The target is an HPt (histidine-containing phosphotransfer) domain-containing protein from Pseudomonadota.

Target sequence: MSDPVLNLDKLNAWRQMDPEGGAGFIKKLITIYLSSAPAFQIRIEHAIQAADSDALVRAAHTFKSSASNIGAELLADICRQLEEYGDKNQLSEATELLVEMQNESQRVITALKELLEEC

Starting antibody Fv, with heavy (H:) and light (L:) chains each numbered sequentially: VH: QVQLVQSGAEVKKPGASVKVSCKASGYTFTWDPMHWVRQAPGQGLEWMGRIYPRLGYTKYAPRLQDRVTMTRDTSTSTVYMELSSLRSEDTAVYYCARLNVLPVGTDKYEDYWGQGTTVTVSS VL: DVVMTQSPLSLPVTLGQPASISCKSSQSLLLIRGNADLNWFQQRPGQSPRRLIYKVSNRDSGVPDRFSGSGSGTDFTLKISRVEAEDVGVYYCMQDNRSPITFGQGTRLEIK

In silico complex, binder last:
């Protein structure tokens, strides 16, 4: 059974906040996420590769916030776990989650691109 | 309602193996690991290890790593703990637990424990 | 492994009086951000463990304010300001700073 990639209730809440009543605001948020997410993902990967726990904490925190903001709650939870492993200097455990983070990040990107095409 | 339901009590002879199951239900799936903790009669808690259910990554307590194996069946939302080469000191209640879970759509961390499985090892 | 040592192991207490439980770690439990992942659990007779305190001093949801945690480095304390009959059980400290997770031996609290 697959978990939902995006929290549509949260995305609909962003649409309700659009002063023009259309999809312009959420389209802008998606575009911003898509432009920055690959860099956030790479920062996590580099921090783990470098065995740099402090860099991992900072990178995971940023990606968690970005994912949560766009409704990617599963990705945000994976990033929360990466942040905790970084804080505990447990890089081998963080490495185990890296594949899950990469897979979920791709699912989020794909889902958001589909939403953007519908707008 | 989140629940962790474990398999029933087991009686084993020294040298045998035991496999305890833990089925999760009643919540939106999360990435949190499933932990196994045991408690010998009248004794304290001992962490045995954990498994990430989706990819099957495991970490075992070093004291047990040569005898413990944790697996999962994602189609039934079930994890398993197998302990081999049983000794009388392995007599204990075995718990599965999900710790510090953040259920989807909430901001409150929760712990979930199974009911425990009694394993008795006697000659 | 980080060894967690509790004292006392048996703690008879008169109702309404304070109780204090010590937990010492064999290694410092500082995180990069300064707080230890040091937790306190309560296990009532016949029940699964219940978290009381996380990250040294934070009460978990629904935990009465008569429970408090403190400490740093290697020395940690759980205090109950006024013991009630429902507090009977075994109390464990637990660290999740370093793998493997380890528990203290437990402190059995009884009403005398």
């Amino acid at each position: 059974m697959s978990d939902p990639v995006l929290n549509l209730d949260k995305l609909n809440a962003w649409r309700q906040m659009d002063p023009e009543g259309g999809a312009g605001f959420i389209k802008k948020l998606i575009t911003i996420y898509l432009s920055s997410a690959p860099a956030f993902q790479i920062r996590i990967e580099h921090a783990i590769q470098a065995a740099d726990s402090d860099a991992l904490v900072r990178a995971a925190h940023t990606f968690k916030s970005s994912a949560s903001n766009i409704g990617a709650e599963l990705l945000a939870d994976i990033c929360r776990q990466l942040e905790e492993y970084g804080d505990k200097n447990q890089l081998s455990e963080a490495t185990e989650l890296l594949v899950e983070m990469q897979n979920e990040s791709q699912r989020v990107i794909t889902a958001l691109k589909e939403l953007l095409e519908e707008c | 309602q989140v629940q962790l339901v474990q398999s029933g009590a087991e009686v084993k002879k020294p040298g045998a193996s035991v496999k305890v199951s833990c089925k999760a239900s009643g919540y939106t799936f999360t990435w949190d690991p499933m932990h196994w903790v045991r408690q010998a009669p009248g004794q304290g808690l001992e962490w045995m290890g954990r498994i990430y259910p989706r990819l099957g990554y495991t970490k075992y307590a070093p004291r047990l790593q040569d005898r413990v194996t944790m697996t999962r069946d994602t189609s039934t939302s079930t994890v398993y703990m197998e302990l081999s080469s049983l000794r009388s000191e392995d007599t204990a209640v075995y718990y599965c637990a999900r710790l510090n879970v953040l259920p989807v759509g909430t901001d409150k961390y929760e712990d979930y424990w199974g009911q425990g499985t009694t394993v008795t090892v006697s000659s | 492994d980080v060894v967690m040592t509790q004292s006392p192991l048996s703690l008879p207490v008169t109702l309404g009086q304070p109780a204090s439980i010590s937990c010492k770690s064999s290694q410092s439990l500082l995180l990069i951000r300064g707080n230890a992942d040091l937790n306190w659990f309560q296990q009532r007779p016949g029940q699964s463990p219940r978290r009381l305190i996380y990250k040294v001093s934070n009460r978990d949801s629904g935990v009465p304010d008569r429970f408090s945690g403190s400490g740093s480095g290697t020395d940690f304390t759980l205090k109950i300001s006024r013991v009630e009959a429902e507090d009977v059980g075994v109390y464990y400290c637990m660290q999740d700073n370093r793998s493997p997770i380890t528990f203290g031996q437990g402190t059995r609290l009884e009403i005398k």

All structures and binding effects here are computed by a model rather than measured.

## Step 1: L:Asp37

What does L:Asp37Ala do to binding strength? Predicted binding increases over the starting design, and the mutation is kept.

In CDR-L1, the aspartate lies against target Lys88 and forms a salt bridge with it, whereas alanine makes no lasting contact. Elsewhere, H:Phe29 gains a contact with target Pro4, and H:Thr30 and the H:Trp31 backbone engage target Asp77, although H:Tyr52 loses its hydrogen bond to target Gln81. Better seating of CDR-H1 may outweigh the lost salt bridge.

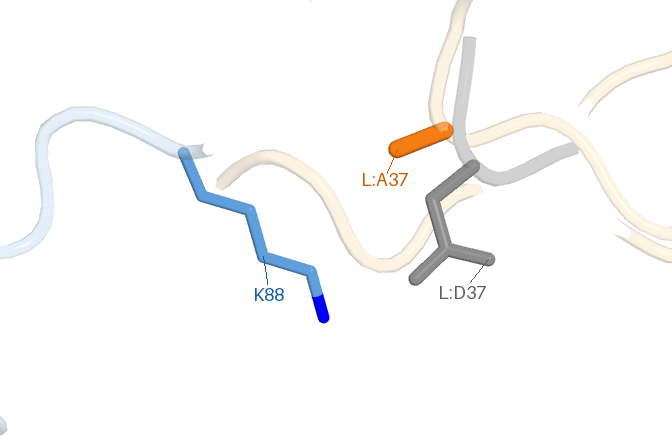
L:Asp37Ala beside target Lys88, with the old side chain gray, the new one orange and the target residue blue. Only one of the repeated predictions is pictured each time, with dashes for its possible hydrogen bonds; the text follows the consensus of the predictions, so the two can differ.

## Step 2: H:Thr30, L:Ile32 and L:Asn97

How is binding affected by H:Thr30Arg, L:Ile32Arg and L:Asn97Thr together? Very negatively, the model predicts, so the best design so far stands.

H:Thr30 rests on target Asp77, L:Ile32 fits against target Ser53, Asp54 and Asp87, and the L:Asn97 backbone bonds to target Gln90. The variant cannot be placed reliably, so its contacts are unknown. Long arginines may crowd these sites despite the nearby acids, but no single mutation can be blamed.

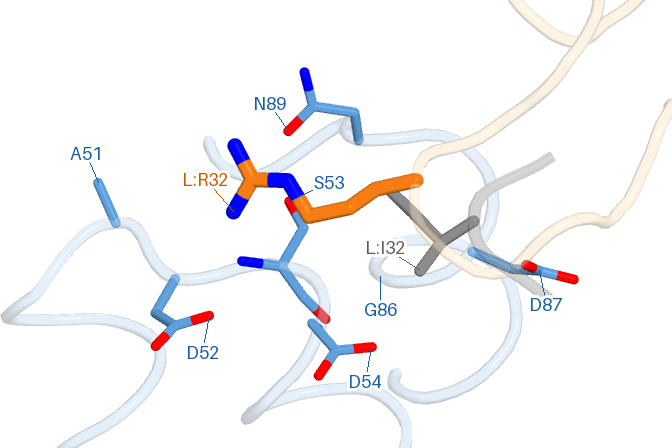
L:Ile32Arg overlaid on the earlier pose, near target Ser53, Asp54 and Asp87.

## Step 3: H:Phe29, L:Arg33 and L:Asp96

Could H:Phe29Ser, L:Arg33Asp and L:Asp96Ser weaken the interaction? Yes, they are predicted to weaken it greatly, and all are dropped.

H:Phe29 contacts target Asp3, Pro4 and Leu74. L:Arg33 forms salt bridges with target Glu83 and Asp87, and L:Asp96 forms one with target Lys88. No dependable structure emerges for the variant, plausibly because it gives up an aromatic ring and both complementary charges at once.

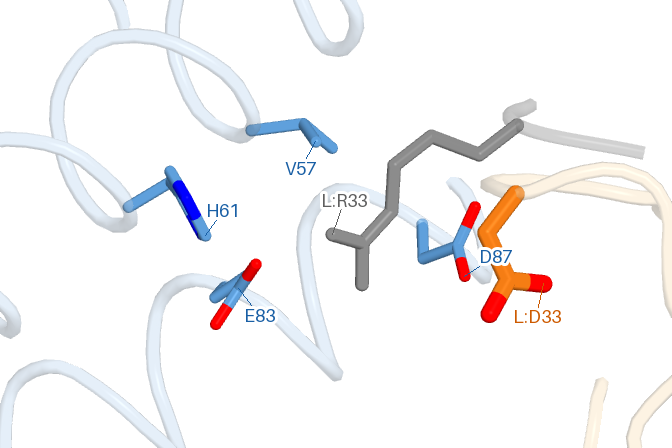
L:Arg33Asp overlaid on the earlier pose, near target Val57, His61, Glu83 and Asp87.

## Step 4: H:Asp32, L:Leu31 and L:Asn97

Would you agree that H:Asp32His, L:Leu31Trp and L:Asn97Ser make a better binder than the best design so far? The prediction disagrees: binding is far worse, and the variant is set aside.

H:Asp32 pairs with target Arg80 and hydrogen-bonds to Gln81, while L:Leu31 lies against target Asp87 and Lys88. Histidine may forfeit the salt bridge, and tryptophan may be too bulky. The variant's placement is uncertain, and the serine's share cannot be separated here.

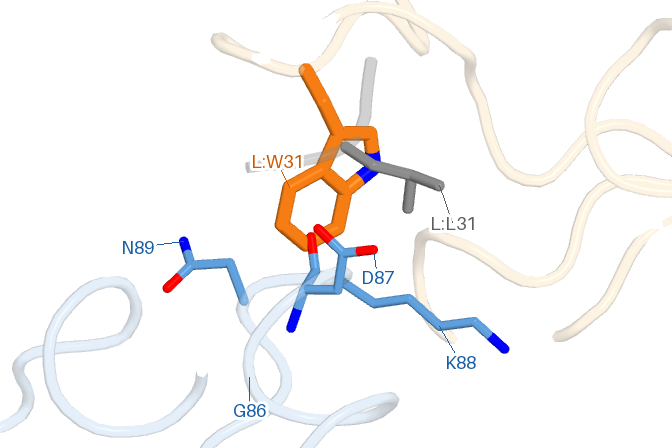
L:Leu31Trp overlaid on the earlier pose, near target Asp87 and Lys88.

## Step 5: H:Tyr27, H:Arg54 and H:Tyr57

What is the impact of H:Tyr27His, H:Arg54Val and H:Tyr57Phe? Computed binding strength falls sharply, and none is kept.

H:Tyr27 only grazes target Asp3, H:Arg54 forms a salt bridge with that same residue, and H:Tyr57 leans on target Glu96. The model finds no convincing arrangement for the variant. Replacing arginine with a short, nonpolar valine is the most drastic change, which makes it a reasonable suspect.

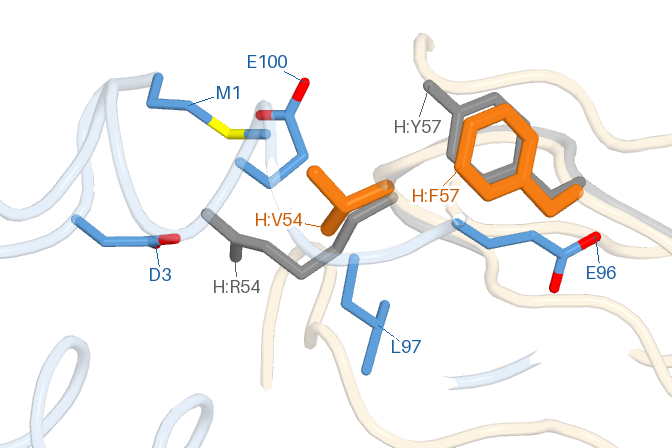
H:Tyr57Phe and H:Arg54Val overlaid on the earlier pose, near target Asp3, Glu96 and Glu100.

## Step 6: H:Arg54, H:Val104 and L:Asn97

How does binding respond to H:Arg54Tyr, H:Val104Asn and L:Asn97Tyr? It is predicted to suffer badly, so the best design so far stays.

H:Tyr54 loses the salt bridge to target Asp3 and finds no stable partner. H:Asn104 only brushes target Glu73, where valine sits snugly, and H:Thr30 leaves target Asp77. L:Tyr97 keeps the backbone bond to target Gln90, and both it and L:Arg98 gain contact with target Lys88. The heavy-chain losses may outweigh these gains.

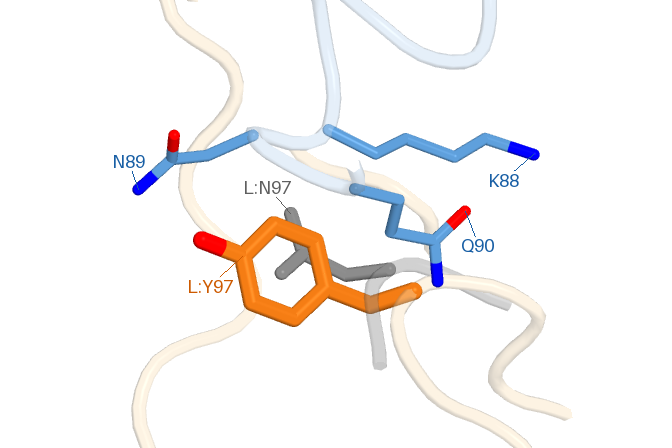
L:Asn97Tyr with target Lys88, Asn89 and Gln90.

## Step 7: H:Trp31, H:Val104 and L:Asn97

Could H:Trp31Tyr, H:Val104Pro and L:Asn97Ser weaken the interaction? Unlikely; they are predicted to strengthen it, and all three are carried forward.

In CDR-H1, tryptophan lies against target Asp77, Ile78 and Glu100, while the smaller tyrosine settles on Leu74 and Glu100. H:Tyr52 regains its hydrogen bond to target Gln81. H:Pro104 only skims target Glu73, and L:Ser97 preserves the backbone bond to target Gln90. The smaller ring may fit these helices more comfortably, but the credit belongs to the set.

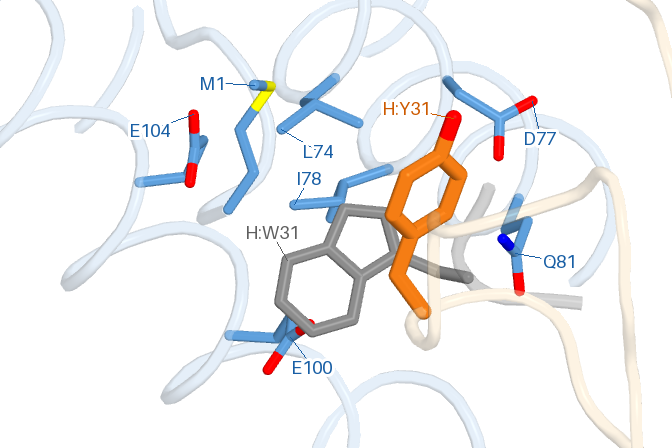
H:Trp31Tyr with target Leu74, Asp77, Ile78, Gln81 and Glu100.

## Step 8: H:Asp32, H:Tyr57 and H:Gly105

Is it fair to claim that H:Asp32Pro, H:Tyr57Glu and H:Gly105Arg improve on the best design so far? No, modelled binding is much weaker, and they are discarded.

With no trustworthy structure, only the old contacts offer clues. Proline cannot reproduce the bonds from H:Asp32 to target Arg80 and Gln81. H:Glu57 would bring a negative charge up to target Glu96, and H:Arg105 adds bulk where glycine scarcely reaches target Glu73. Any of these could contribute.

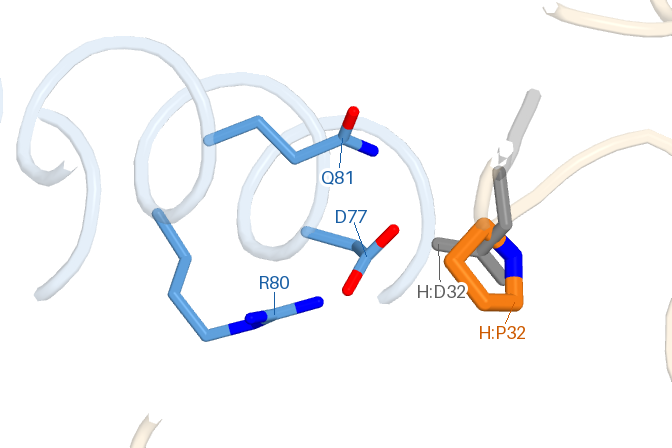
H:Asp32Pro with target Asp77, Arg80 and Gln81.

## Step 9: H:Thr28, L:Ile32 and L:Ala37

What happens to binding strength with H:Thr28Ile, L:Ile32Tyr and L:Ala37Gly? It drops steeply in the prediction, and the set is left behind.

Isoleucine lacks the hydroxyl with which H:Thr28 bonds to target Asp3. L:Ile32 sits against target Ser53 and Asp87, bonding backbone to backbone with the latter, and a larger residue might disrupt that close approach. Glycine could loosen CDR-L1. These remain guesses, since the variant's position is unresolved.

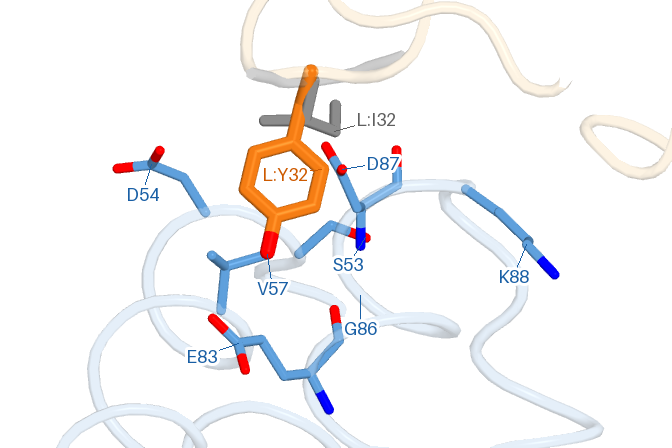
L:Ile32Tyr overlaid on the earlier pose, near target Ser53, Asp54 and Asp87.

## Step 10: H:Arg54

How is binding affected by H:Arg54Tyr alone? The predicted effect is strongly negative, so arginine stays.

In the best design so far, this CDR-H2 arginine pairs with target Glu100, despite the like charge of target Arg107 nearby. Tyrosine cannot form that salt bridge, and the variant has no reliable placement. This suggests that the same mutation contributes to the loss in step 6.

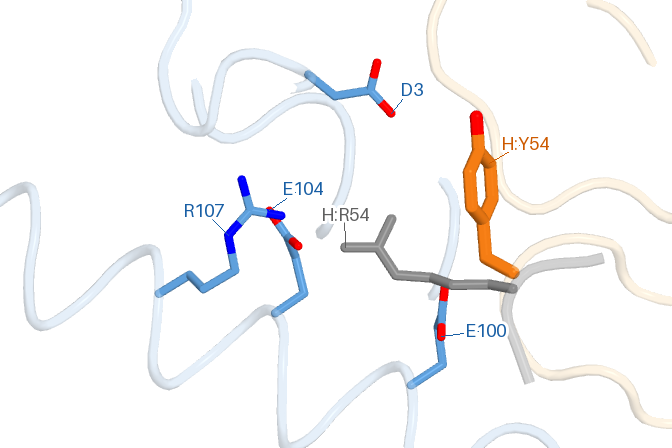
H:Arg54Tyr overlaid on the earlier pose, near target Asp3, Glu100, Glu104 and Arg107.

## Step 11: L:Arg33

Could L:Arg33Asp by itself weaken the interaction? Yes, it is expected to weaken it severely, and it is rejected.

The arginine lies along target Val57 and pairs with target Glu83 and Asp87. Aspartate would put a short, negative side chain in front of those acids, so repulsion is a likely explanation, although the new contacts cannot be established. This reversal could be enough to account for step 3.

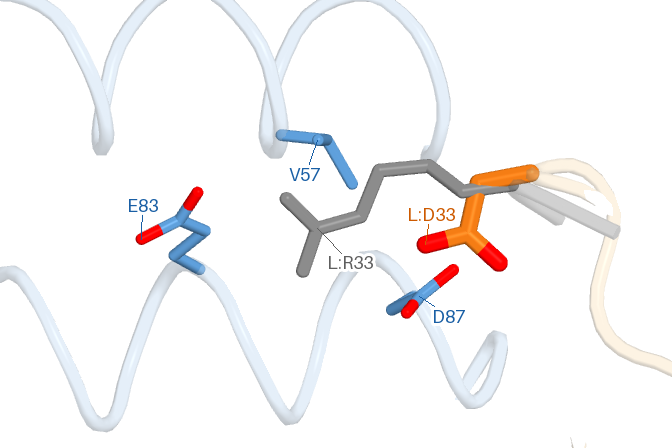
L:Arg33Asp overlaid on the earlier pose, near target Val57, Glu83 and Asp87.

## Step 12: H:Arg54

Would you agree that H:Arg54Lys gives a better binder than the best design so far? The model disagrees, predicting far worse binding, so arginine remains.

Lysine keeps the positive charge that pairs with target Glu100, yet the variant finds no well-defined position. Charge alone therefore seems insufficient. Arginine's longer reach and its flat guanidinium group, which donates several hydrogen bonds, may be what lysine, tyrosine and valine all lack.

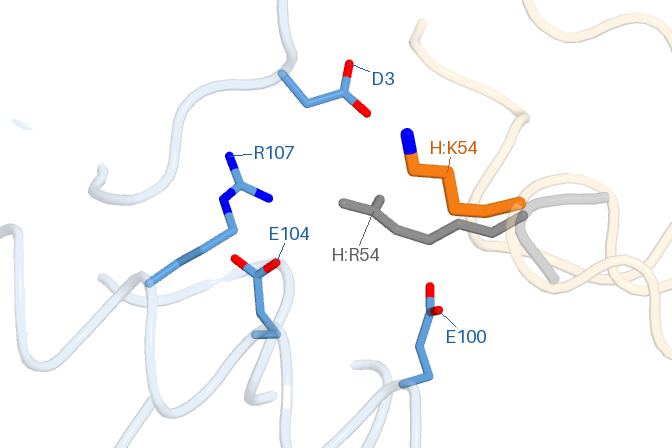
H:Arg54Lys overlaid on the earlier pose, near target Asp3, Glu100, Glu104 and Arg107.

## Step 13: H:Phe29

What impact does H:Phe29Leu have on binding strength? Predicted strength decreases, and phenylalanine is retained.

The CDR-H1 phenylalanine only lightly touches target Asp3 and Leu74. Leucine sits more firmly against both, and H:Tyr31 gains hydrogen bonds to target Asp77 and Glu100. The contacts look richer, so they do not explain the decline.

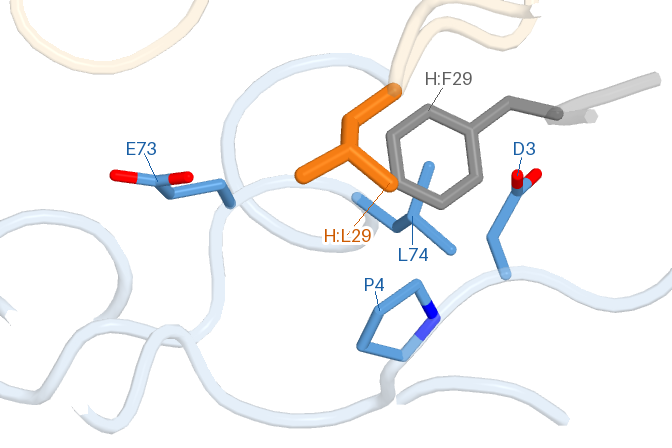
H:Phe29Leu near target Asp3, Pro4, Glu73 and Leu74, with the old binder overlaid on the new pose.

## Step 14: H:Tyr31

How does H:Tyr31His affect binding? Very unfavorably, according to the prediction, so tyrosine stays.

Tyrosine rests against target Leu74 and Glu100, whereas the histidine variant cannot be positioned with confidence. Both tryptophan and tyrosine support a modelled interface here, so histidine may be too small and polar to cover this partly hydrophobic patch.

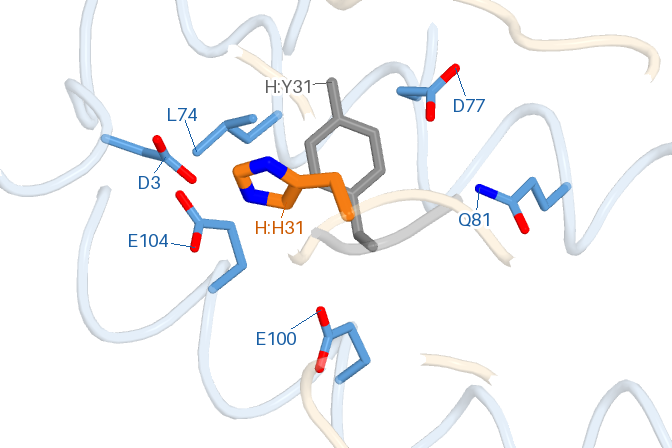
H:Tyr31His overlaid on the earlier pose, near target Leu74, Asp77, Gln81 and Glu100.

## Step 15: H:Leu55

Could H:Leu55Ser weaken the interaction? Unlikely; it is expected to strengthen it, and the mutation is adopted.

In CDR-H2, leucine contacts target Val99 and Glu100, while serine keeps only Glu100. H:Tyr57 gains a hydrogen bond to the backbone of target Glu96, the H:Tyr31 backbone bonds to target Asp77, and H:Phe29 reaches target Glu73. Packing is lost between H:Tyr52 and target Tyr85, and between H:Tyr109 and target Arg80. A small polar residue may let the neighboring loops settle better on this acidic surface.

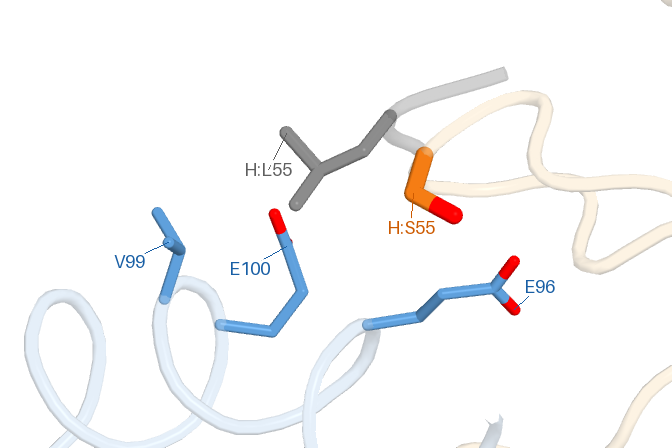
H:Leu55Ser with target Glu96, Val99 and Glu100.

## Step 16: L:Ser99

Is it fair to claim that L:Ser99Asn improves on the best design so far? No, computed binding is far worse, and serine is kept.

In CDR-L3, serine just grazes target Gln90 and Glu93, while asparagine hydrogen-bonds to Glu93. H:Arg50 switches its salt bridge from target Glu96 to Glu93. H:Tyr52 and H:Tyr109 recover their packing, but H:Phe29 and H:Thr30 lose theirs on target Glu73 and Asp77. The new bond may come at the cost of shifting the heavy chain.

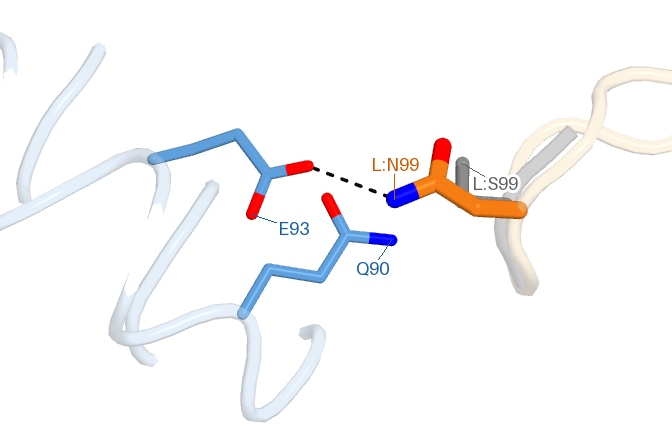
L:Ser99Asn with target Gln90 and Glu93.

## What this target wants

The best design overall comes from step 15 and is predicted to bind far better than the start, with a confidently modelled interface. It carries H:Trp31Tyr, H:Leu55Ser, H:Val104Pro, L:Asp37Ala and L:Asn97Ser.

Final sequence: VH: QVQLVQSGAEVKKPGASVKVSCKASGYTFTYDPMHWVRQAPGQGLEWMGRIYPRSGYTKYAPRLQDRVTMTRDTSTSTVYMELSSLRSEDTAVYYCARLNVLPPGTDKYEDYWGQGTTVTVSS VL: DVVMTQSPLSLPVTLGQPASISCKSSQSLLLIRGNAALNWFQQRPGQSPRRLIYKVSNRDSGVPDRFSGSGSGTDFTLKISRVEAEDVGVYYCMQDSRSPITFGQGTRLEIK

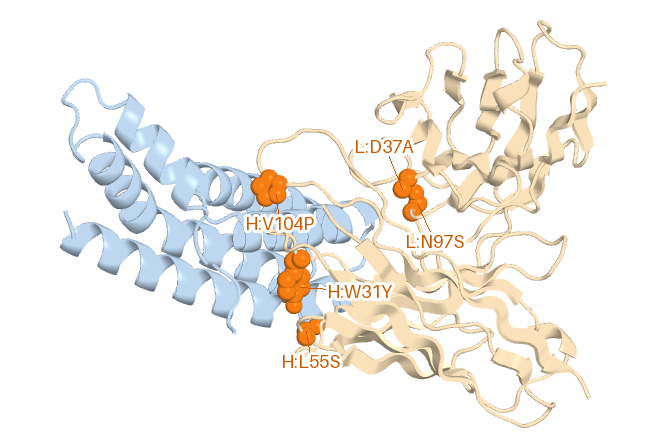
The final complex, with the target pale blue, the binder pale orange and side chains that differ from the start as orange spheres.

On this largely acidic, helical surface, the predictions favor L:Arg33 facing target Glu83 and Asp87, and H:Arg54 within reach of target Asp3 or Glu100. They also favor a large aromatic residue, H:Tyr31, over target Leu74, Ile78 and Leu97, with H:Phe29 alongside.

Other modelled contacts are not tested individually. H:Arg50 and H:Lys59 pair with target Glu96 and Glu93, H:Tyr52 bonds to target Gln81 and Tyr85, L:Leu31 and L:Ile32 lie against target Asp87, and L:Asp96 pairs with target Lys88.

Around these anchors, the predictions prefer small side chains: H:Ser55, L:Ala37 and L:Ser99. They disfavor reversing the charge of L:Arg33, replacing H:Arg54 even with lysine, and shrinking the rings of H:Phe29 or H:Tyr31. An extra salt bridge or hydrogen bond appears worthwhile only when the rest of the interface stays well seated.